Designing a helical minibinder against a DUF305 protein

The target is a DUF305 domain-containing protein from Sphingomonadales, and the sequence used may be a single domain of it. Its binding site is mostly helical, with a few loop residues, and mixes methionines and aromatic rings with polar and charged side chains.

Target sequence: MKGEAGGDTAMKSGMTPDPSNPYMASETDMHDKMMAAKGTDAAEMWTRKMIEHHKGALSMSEVALKETDDAMVREMAQKTIDMQTKEIADLQKMLTDEGKAAQ

The starting binder meets this site with two helices: MDDEDREERELLEEMDAMEDEYWGMVQQRRRNSSNREQQIENAMMFFQFEREMEAANRRFMEVMRRRRRRR

Modelled complex:
Amino acid sequence: MKGEAGGDTAMKSGMTPDPSNPYMASETDMHDKMMAAKGTDAAEMWTRKMIEHHKGALSMSEVALKETDDAMVREMAQKTIDMQTKEIADLQKMLTDEGKAAQ
Amino acid sequence: MDDEDREERELLEEMDAMEDEYWGMVQQRRRNSSNREQQIENAMMFFQFEREMEAANRRFMEVMRRRRRRR
């Protein structure tokens, strides 16, 4: 039986949560996408950065619901999903109302 | 860039500063994320940060509504 190392895919932890820090992949992805956001003016930059932030919040919330039984964390995660799904839609509409691509 | 663009740029700079500060805290706590109690604290810290970003977005949306009425 060969070991678990098939190239470096088993150790590409960017897509596999680290059990000792289950939120790091989501936080890193959110940060990277916020920093890379591009827009034609400050308002578009804000809108695209906030979309990525809120998408990261959805990702963080899904991780929290899978990783913990803590009632407070789970309540905040569900609240975040509900609220940020709506805010993302509003921000996307701002882009499309101005003839810009949704994100 | 006119005064309207400057206000929006200043808000954008504030968002970037908030994210940089949060990111620094994320990097600091990666050494301390190994147990359940710490993971709960880290999640709650994120959700508190999310509330701050949500409030900032409400301020931005009010700025945009005001500017659209003038245009």
């Amino acid at each position: 039986m060969k070991g678990e190392a098939g190239g470096d895919t088993a150790m590409k932890s960017g897509m596999t949560p680290d059990p000792s820090n289950p939120y790091m992949a989501s936080e890193t992805d959110m940060h990277d996408k916020m920093m890379a956001a591009k827009g034609t003016d400050a308002a578009e930059m804000w809108t695209r950065k906030m979309i990525e932030h809120h998408k990261g919040a959805l990702s963080m919330s899904e991780v929290a619901l899978k990783e913990t039984d803590d009632a407070m964390v789970r309540e905040m995660a569900q609240k975040t999903i509900d609220m940020q799904t709506k805010e993302i839609a509003d921000l996307q509409k701002m882009l499309t109302d101005e003839g810009k691509a949704a994100q | 860039m006119d005064d309207e663009d400057r206000e929006e740029r200043e808000l954008l700079e504030e968002m970037d500063a908030m994210e940089d500060e949060y990111w620094g805290m994320v990097q600091q706590r990666r050494r301390n994320s190994s147990n359940r109690e710490q993971q709960i604290e880290n999640a709650m810290m994120f959700f508190q940060f999310e509330r701050e970003m949500e409030a900032a977005n409400r301020r931005f949306m009010e700025v945009m509504r005001r500017r659209r009425r003038r245009r």

All outcomes here are predictions drawn from computed models of the complex, and nothing is measured. Each round changes the binder and compares the result with the parent sequence, the best design so far.

Round 1 makes L12I/I40R/E50T. In the binder, Leu12 rests against target Ala42, Met45, Trp46 and Lys49, Ile40 against target Asp70 and Val73, and Glu50 hydrogen-bonds to target His53, His54 and Gln84. The result is a predicted loss. Ile12 keeps the same partners, Arg40 forms a salt bridge with Asp70 but leaves Val73, and Thr50 merely touches His53. This round cannot say which change is responsible.

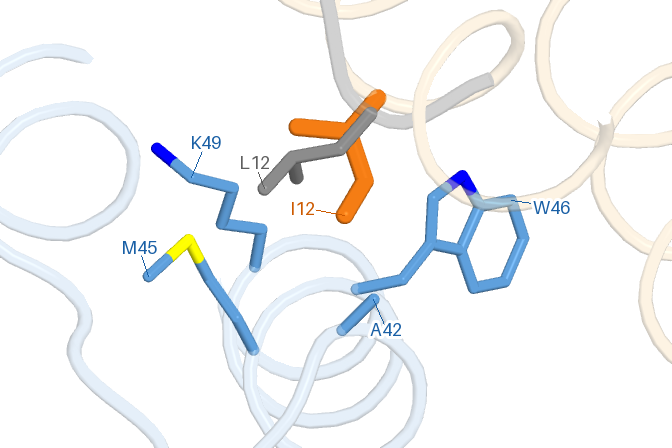
L12I beside target Ala42, Met45, Trp46 and Lys49, with the old side chain gray, the new one orange and the target's residues blue. Here and below, any dashes link polar atoms that lie close in one sampled model; the text counts only contacts that most of the models share.

Round 2 tries A43I, where the binder's alanine lies against target Tyr23 and Val73 in the second helix's interface. The prediction is essentially unchanged, so the parent sequence stays. Ile43 also reaches target Met60, which suggests that this hydrophobic patch has room for a larger group without needing one.

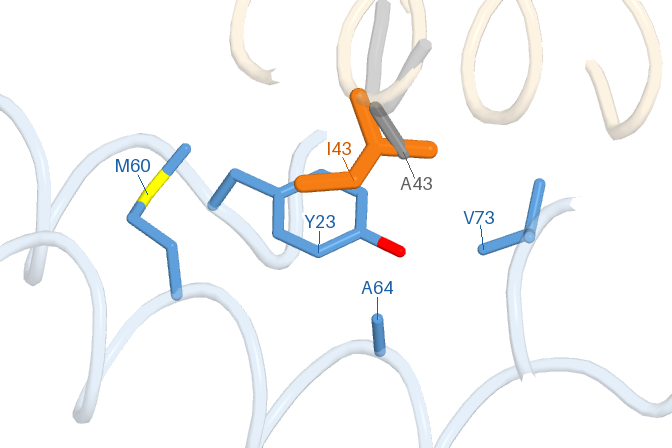
A43I with target Tyr23, Met60, Ala64 and Val73.

Round 3 is F47E, replacing a ring that covers target Met76, Ala77 and Thr80. It is expected to be a weaker binder. Glu47 hydrogen-bonds to target Ser61 and Thr80 and still touches Met76, but loses Ala77. Those bonds probably fail to repay the cost of pulling a charge out of water onto a largely nonpolar surface.

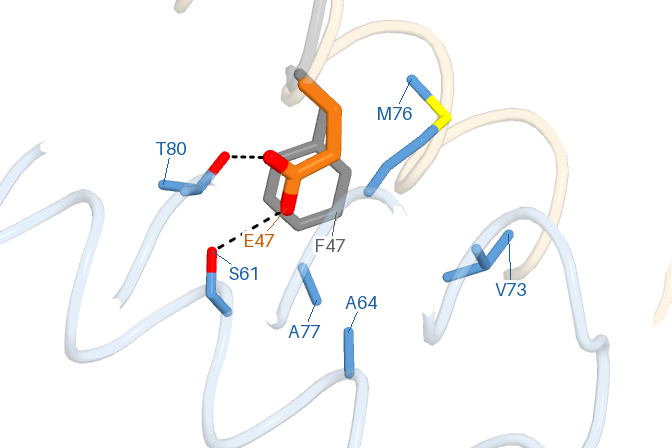
F47E with target Ser61, Met76, Ala77 and Thr80.

Round 4 makes Q39Y. The binder's glutamine hydrogen-bonds to the backbone of target Pro19 and leans on Pro22, both in a loop. The variant comes out behind in the prediction. Tyr39 keeps Pro22 and bonds to the Ser20 backbone instead, while binder Ser33 loses touch with target Asn21. A rigid ring may suit this loop less well than a flexible amide.

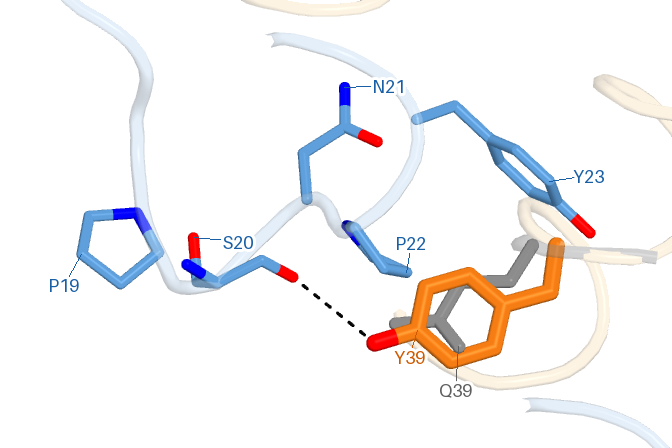
Q39Y along the target loop from Pro19 to Pro22.

Round 5 tests E50T alone, removing the glutamate that bonds to target His53, His54 and Gln84 and lies against Ala57. By the score it is level with the parent sequence, and it is not kept. Thr50 only rests on His53, so the hydrogen bonds appear dispensable. The loss in round 1 therefore probably involves L12I or I40R, alone or in combination.

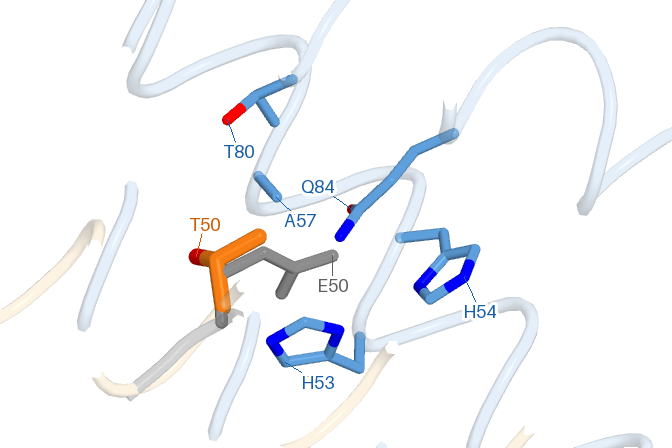
E50T with target His53, His54, Ala57 and Gln84.

Round 6 combines M15W/F46L/R51E. Binder Met15 sits among target Met34, Trp46, Lys49 and Met50, Phe46 covers target Met30, Ala57 and Met60, and Arg51 is near the like charge of target Lys79. A large predicted loss follows. Trp15 keeps the same neighbors, Leu46 retains only Met60, and Glu51 just grazes target Met76. Nearby, binder Leu12 loses target Met45 and Lys49, and binder Asp16 loses its salt bridge to Lys49. Crowding by tryptophan and thinner packing by leucine are both plausible causes.

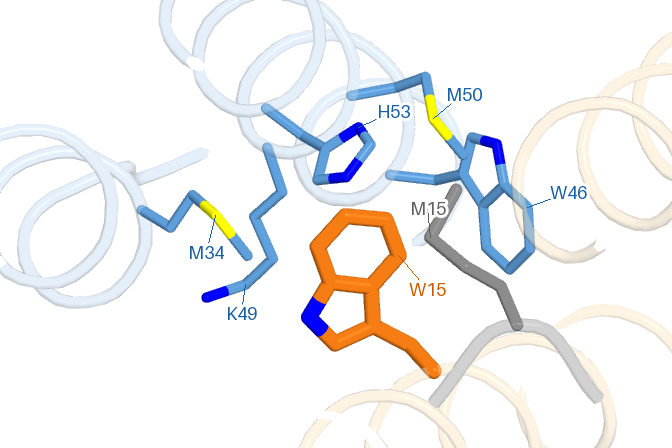
M15W among target Met34, Trp46, Lys49 and Met50.

Round 7 makes A43V, again at the binder alanine facing target Tyr23 and Val73. There is no real predicted difference, and it is set aside. Valine touches the same residues, consistent with a position that accepts several aliphatic sizes.

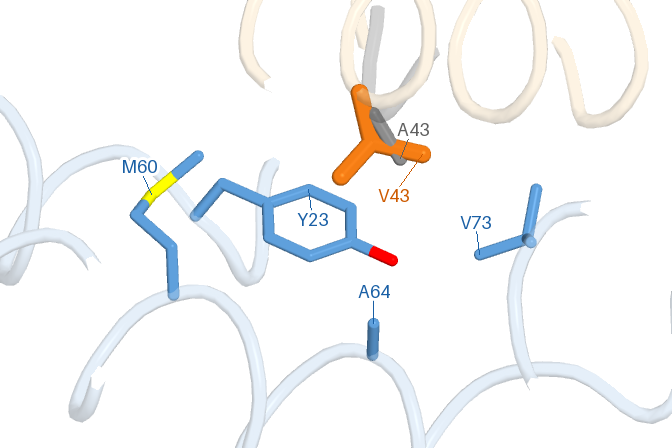
A43V with target Tyr23, Met60, Ala64 and Val73.

Round 8 brings L11I/R29E/E50D. Binder Leu11 touches target Trp46, Arg29 forms a salt bridge with target Glu27, and Glu50 bonds to target His53, His54 and Gln84. This design is inferior by the score. Ile11 keeps Trp46, Asp50 keeps the bonds to His53 and Gln84, and Glu29 puts a negative charge beside Glu27. Turning attraction into repulsion is the likeliest cause, though it is not isolated.

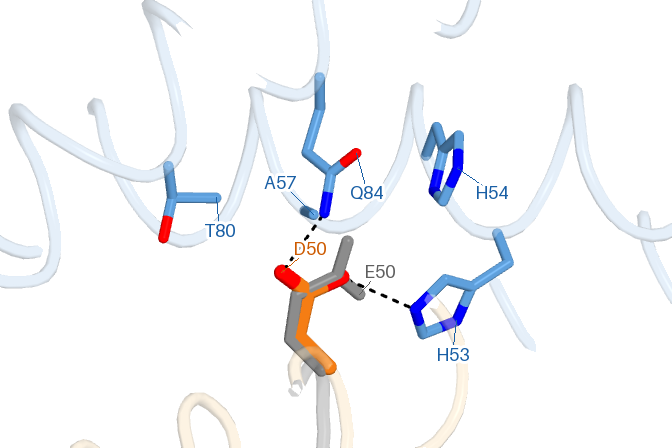
E50D with target His53, His54 and Gln84.

Round 9 is M64Y, late in the binder's second helix, where methionine touches only target Ala43. It gives a predicted gain, and Tyr64 enters the parent sequence. The tyrosine keeps Ala43, adds target Met94 and hydrogen-bonds to target Glu98, which also forms a salt bridge with binder Arg68. A ring with a hydroxyl tip seems to suit a place where nonpolar surface borders a charge.

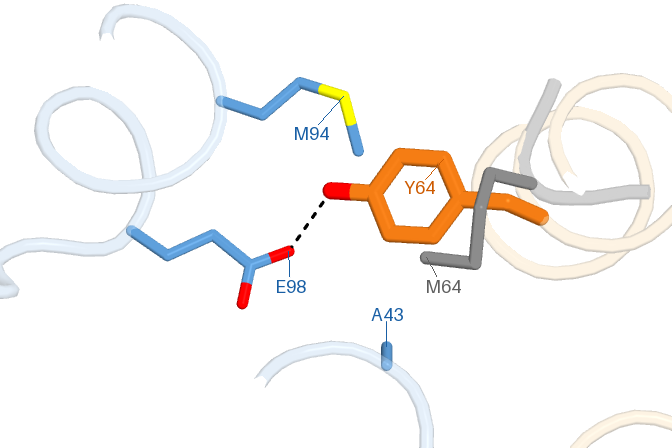
M64Y with target Ala43, Met94 and Glu98.

Round 10 makes M15Y/R29E/I40A. Binder Met15 contacts target Met34, Trp46, Lys49 and Met50, Arg29 pairs with target Glu27, and Ile40 lies on target Asp70 and Val73. The variant comes out far behind in the prediction. Tyr15 bonds to the Lys49 backbone but loses Met34, Glu29 bonds to target Asn21 but sits near Glu27, and Ala40 loses Val73. Binder Tyr22 also loses its bond to Glu27. As in round 6, a ring at position 15 accompanies loss of the bridge from binder Asp16 to Lys49, hinting that flexible methionine fits better, although any of the changes could contribute.

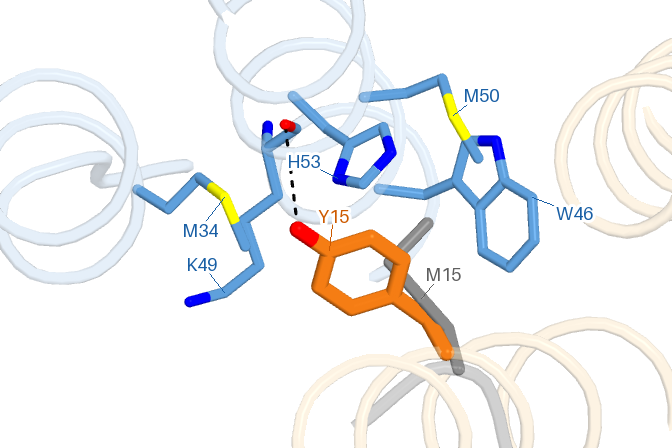
M15Y among target Met34, Trp46, Lys49 and Met50.

Round 11 repeats A43I on the new parent sequence, whose alanine still touches target Tyr23 and Val73. The prediction again holds steady, and the change is not kept. Ile43 adds target Met60 while binder Phe47 loses target Thr80, so one contact may offset the other.

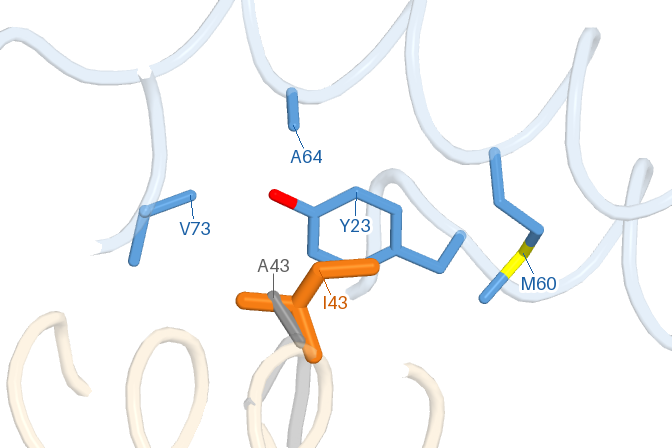
A43I in the Tyr64 design, with target Tyr23, Met60 and Val73.

Round 12 joins A43I/E50D/N57L. Binder Ala43 faces target Tyr23 and Val73, Glu50 bonds to target His53, His54 and Gln84, and Asn57 bonds to target Trp46 and Glu87 while touching Met50. This is expected to be a stronger binder, and all three changes pass into the parent sequence. Ile43 reaches target Met60, Asp50 holds His53 and Gln84, and binder Glu54 picks up the bond to His54. Leu57 gives up the asparagine's bonds and lies against Trp46, a natural partner for a nonpolar group. Since A43I alone is neutral, the gain probably needs one or both of the others, but neither can be singled out.

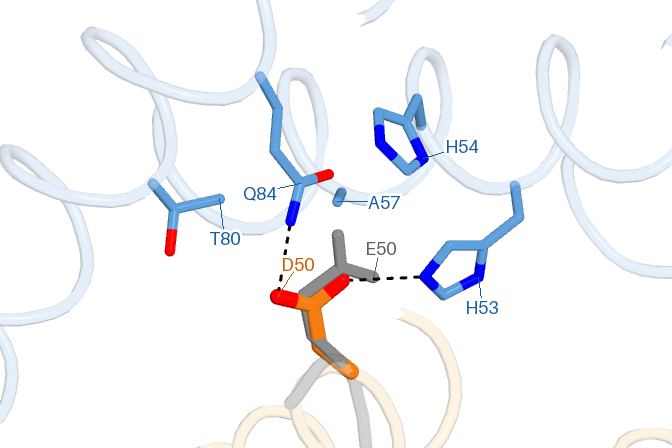
E50D in the combined variant, with target His53, His54 and Gln84.

Round 13 tries M44F/F47L/Y64Q. Binder Met44 now touches target Val73 and Met76, Phe47 touches target Met76 and Ala77, and Tyr64 touches only target Met94. The design ties in the prediction, so the parent sequence stands. Phe44 lies on target Met72 and Val73, Leu47 keeps Met76, and Gln64 keeps Met94. Nonpolar cover of Met76 survives, which may be enough. Tyrosine does not seem essential here, perhaps because it had already lost its Glu98 bond, though opposing effects could cancel.

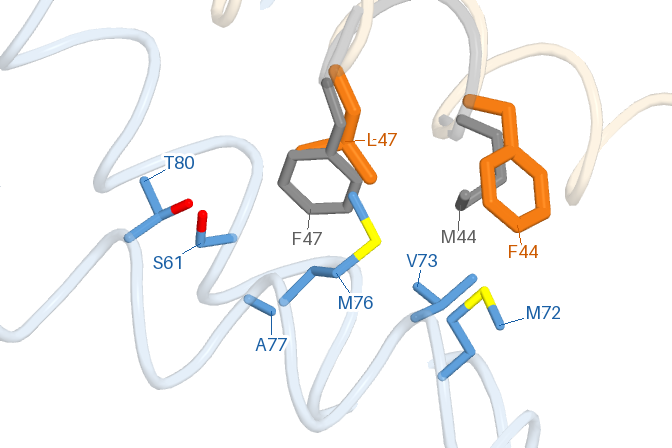
M44F/F47L with target Met72, Val73, Met76 and Ala77.

Round 14 makes F49H, at a binder ring whose only partner is target His53. No predicted gain or loss emerges, and it is not adopted. His49 only brushes target Met30 and His53, suggesting that the phenylalanine contributes little.

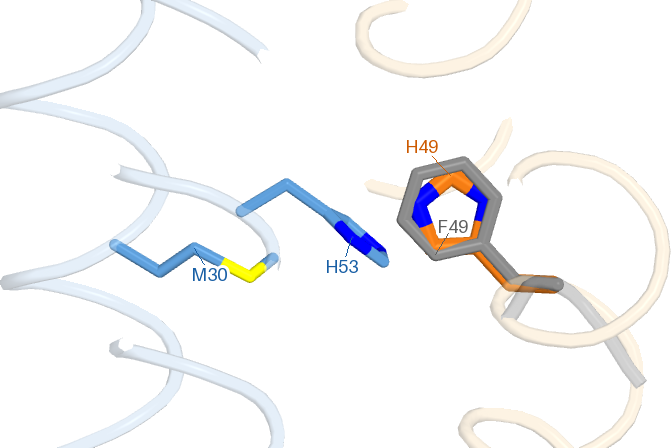
F49H with target Met30 and His53.

Round 15 is E8Q/F49I/R71K. Binder Glu8 touches target Ala43, Phe49 touches target His53, and the terminal Arg71 pairs with target Glu98. The score is about the same, and the parent sequence remains. Gln8 skims target Ala42 and Ala43, Ile49 has no lasting contact, and Lys71 preserves the salt bridge. These positions appear peripheral and tolerant.

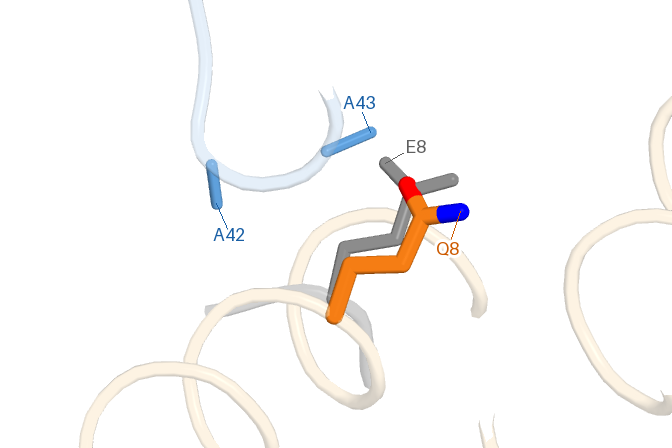
E8Q with target Ala42 and Ala43.

Round 16 tests E19H, where the binder's glutamate hydrogen-bonds to target His31 and touches Met34. Predicted binding is comparable, and the change is dropped. His19 keeps the bond and lies against His31, Met34 and Met35, so a negative charge seems unnecessary here.

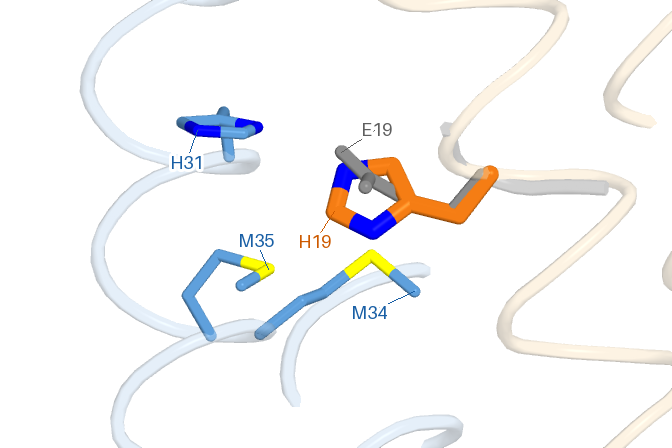
E19H with target His31, Met34 and Met35.

Round 17 makes R30W. The binder's arginine rests on target Met24 and hydrogen-bonds to Thr28. The variant is neither ahead nor behind in the prediction, and is not kept. Trp30 lies against the target's Met15 and Met24, apparently an even trade of a hydrogen bond for packing.

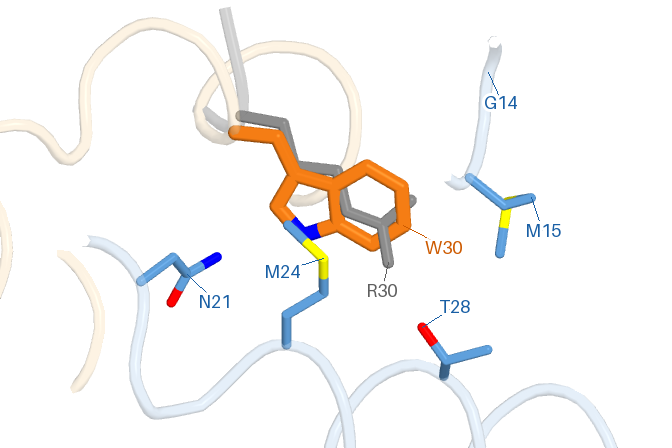
R30W with target Met15, Met24 and Thr28.

The best design is the one from round 12, carrying A43I/E50D/N57L/M64Y. It is predicted to bind better than the start, with a confidently modeled interface.

Final sequence: MDDEDREERELLEEMDAMEDEYWGMVQQRRRNSSNREQQIENIMMFFQFDREMEAALRRFMEVYRRRRRRR

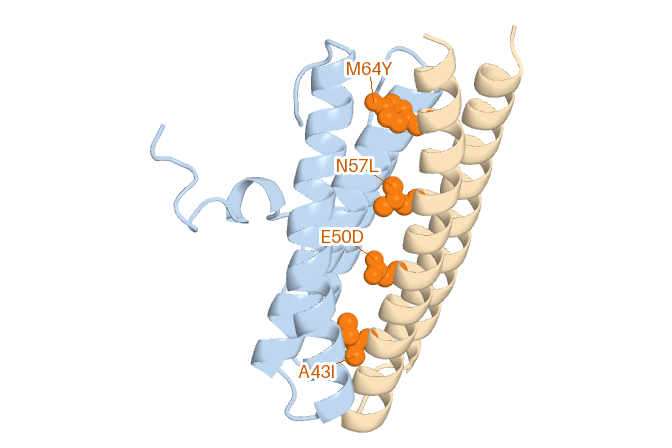
The final complex, with the target pale blue, the binder pale orange and the side chains that differ from the start as orange spheres.

For this target, the predictions favor nonpolar packing from both binder helices. In the first, Leu12 and Met15 cover the area around target Trp46, and Trp23 lies against target Glu27, Thr28 and His31. In the second, an aliphatic residue at 43, Phe46 and nonpolar residues at 44 and 47 cover target Tyr23, Met30, Met60, Val73 and Met76. Leu57, Phe60 and Tyr64 extend the interface over target Trp46 and Met94, with tyrosine preferred to methionine at 64. Some of these residues, including Trp23 and Phe60, are never varied, so their roles rest on modeled contacts alone.

Among polar groups, the predictions favor keeping binder Asp16 opposite target Lys49, Arg29 opposite target Glu27, and Gln39 at the target's loop. Binder positions 19, 30, 49 and 50 accept alternatives. The clearest things to avoid are glutamate at 47 and tyrosine at 39. Aromatic rings at 15, glutamate at 29, leucine at 46, and arginine or alanine at 40 also accompany predicted losses, though only alongside other changes.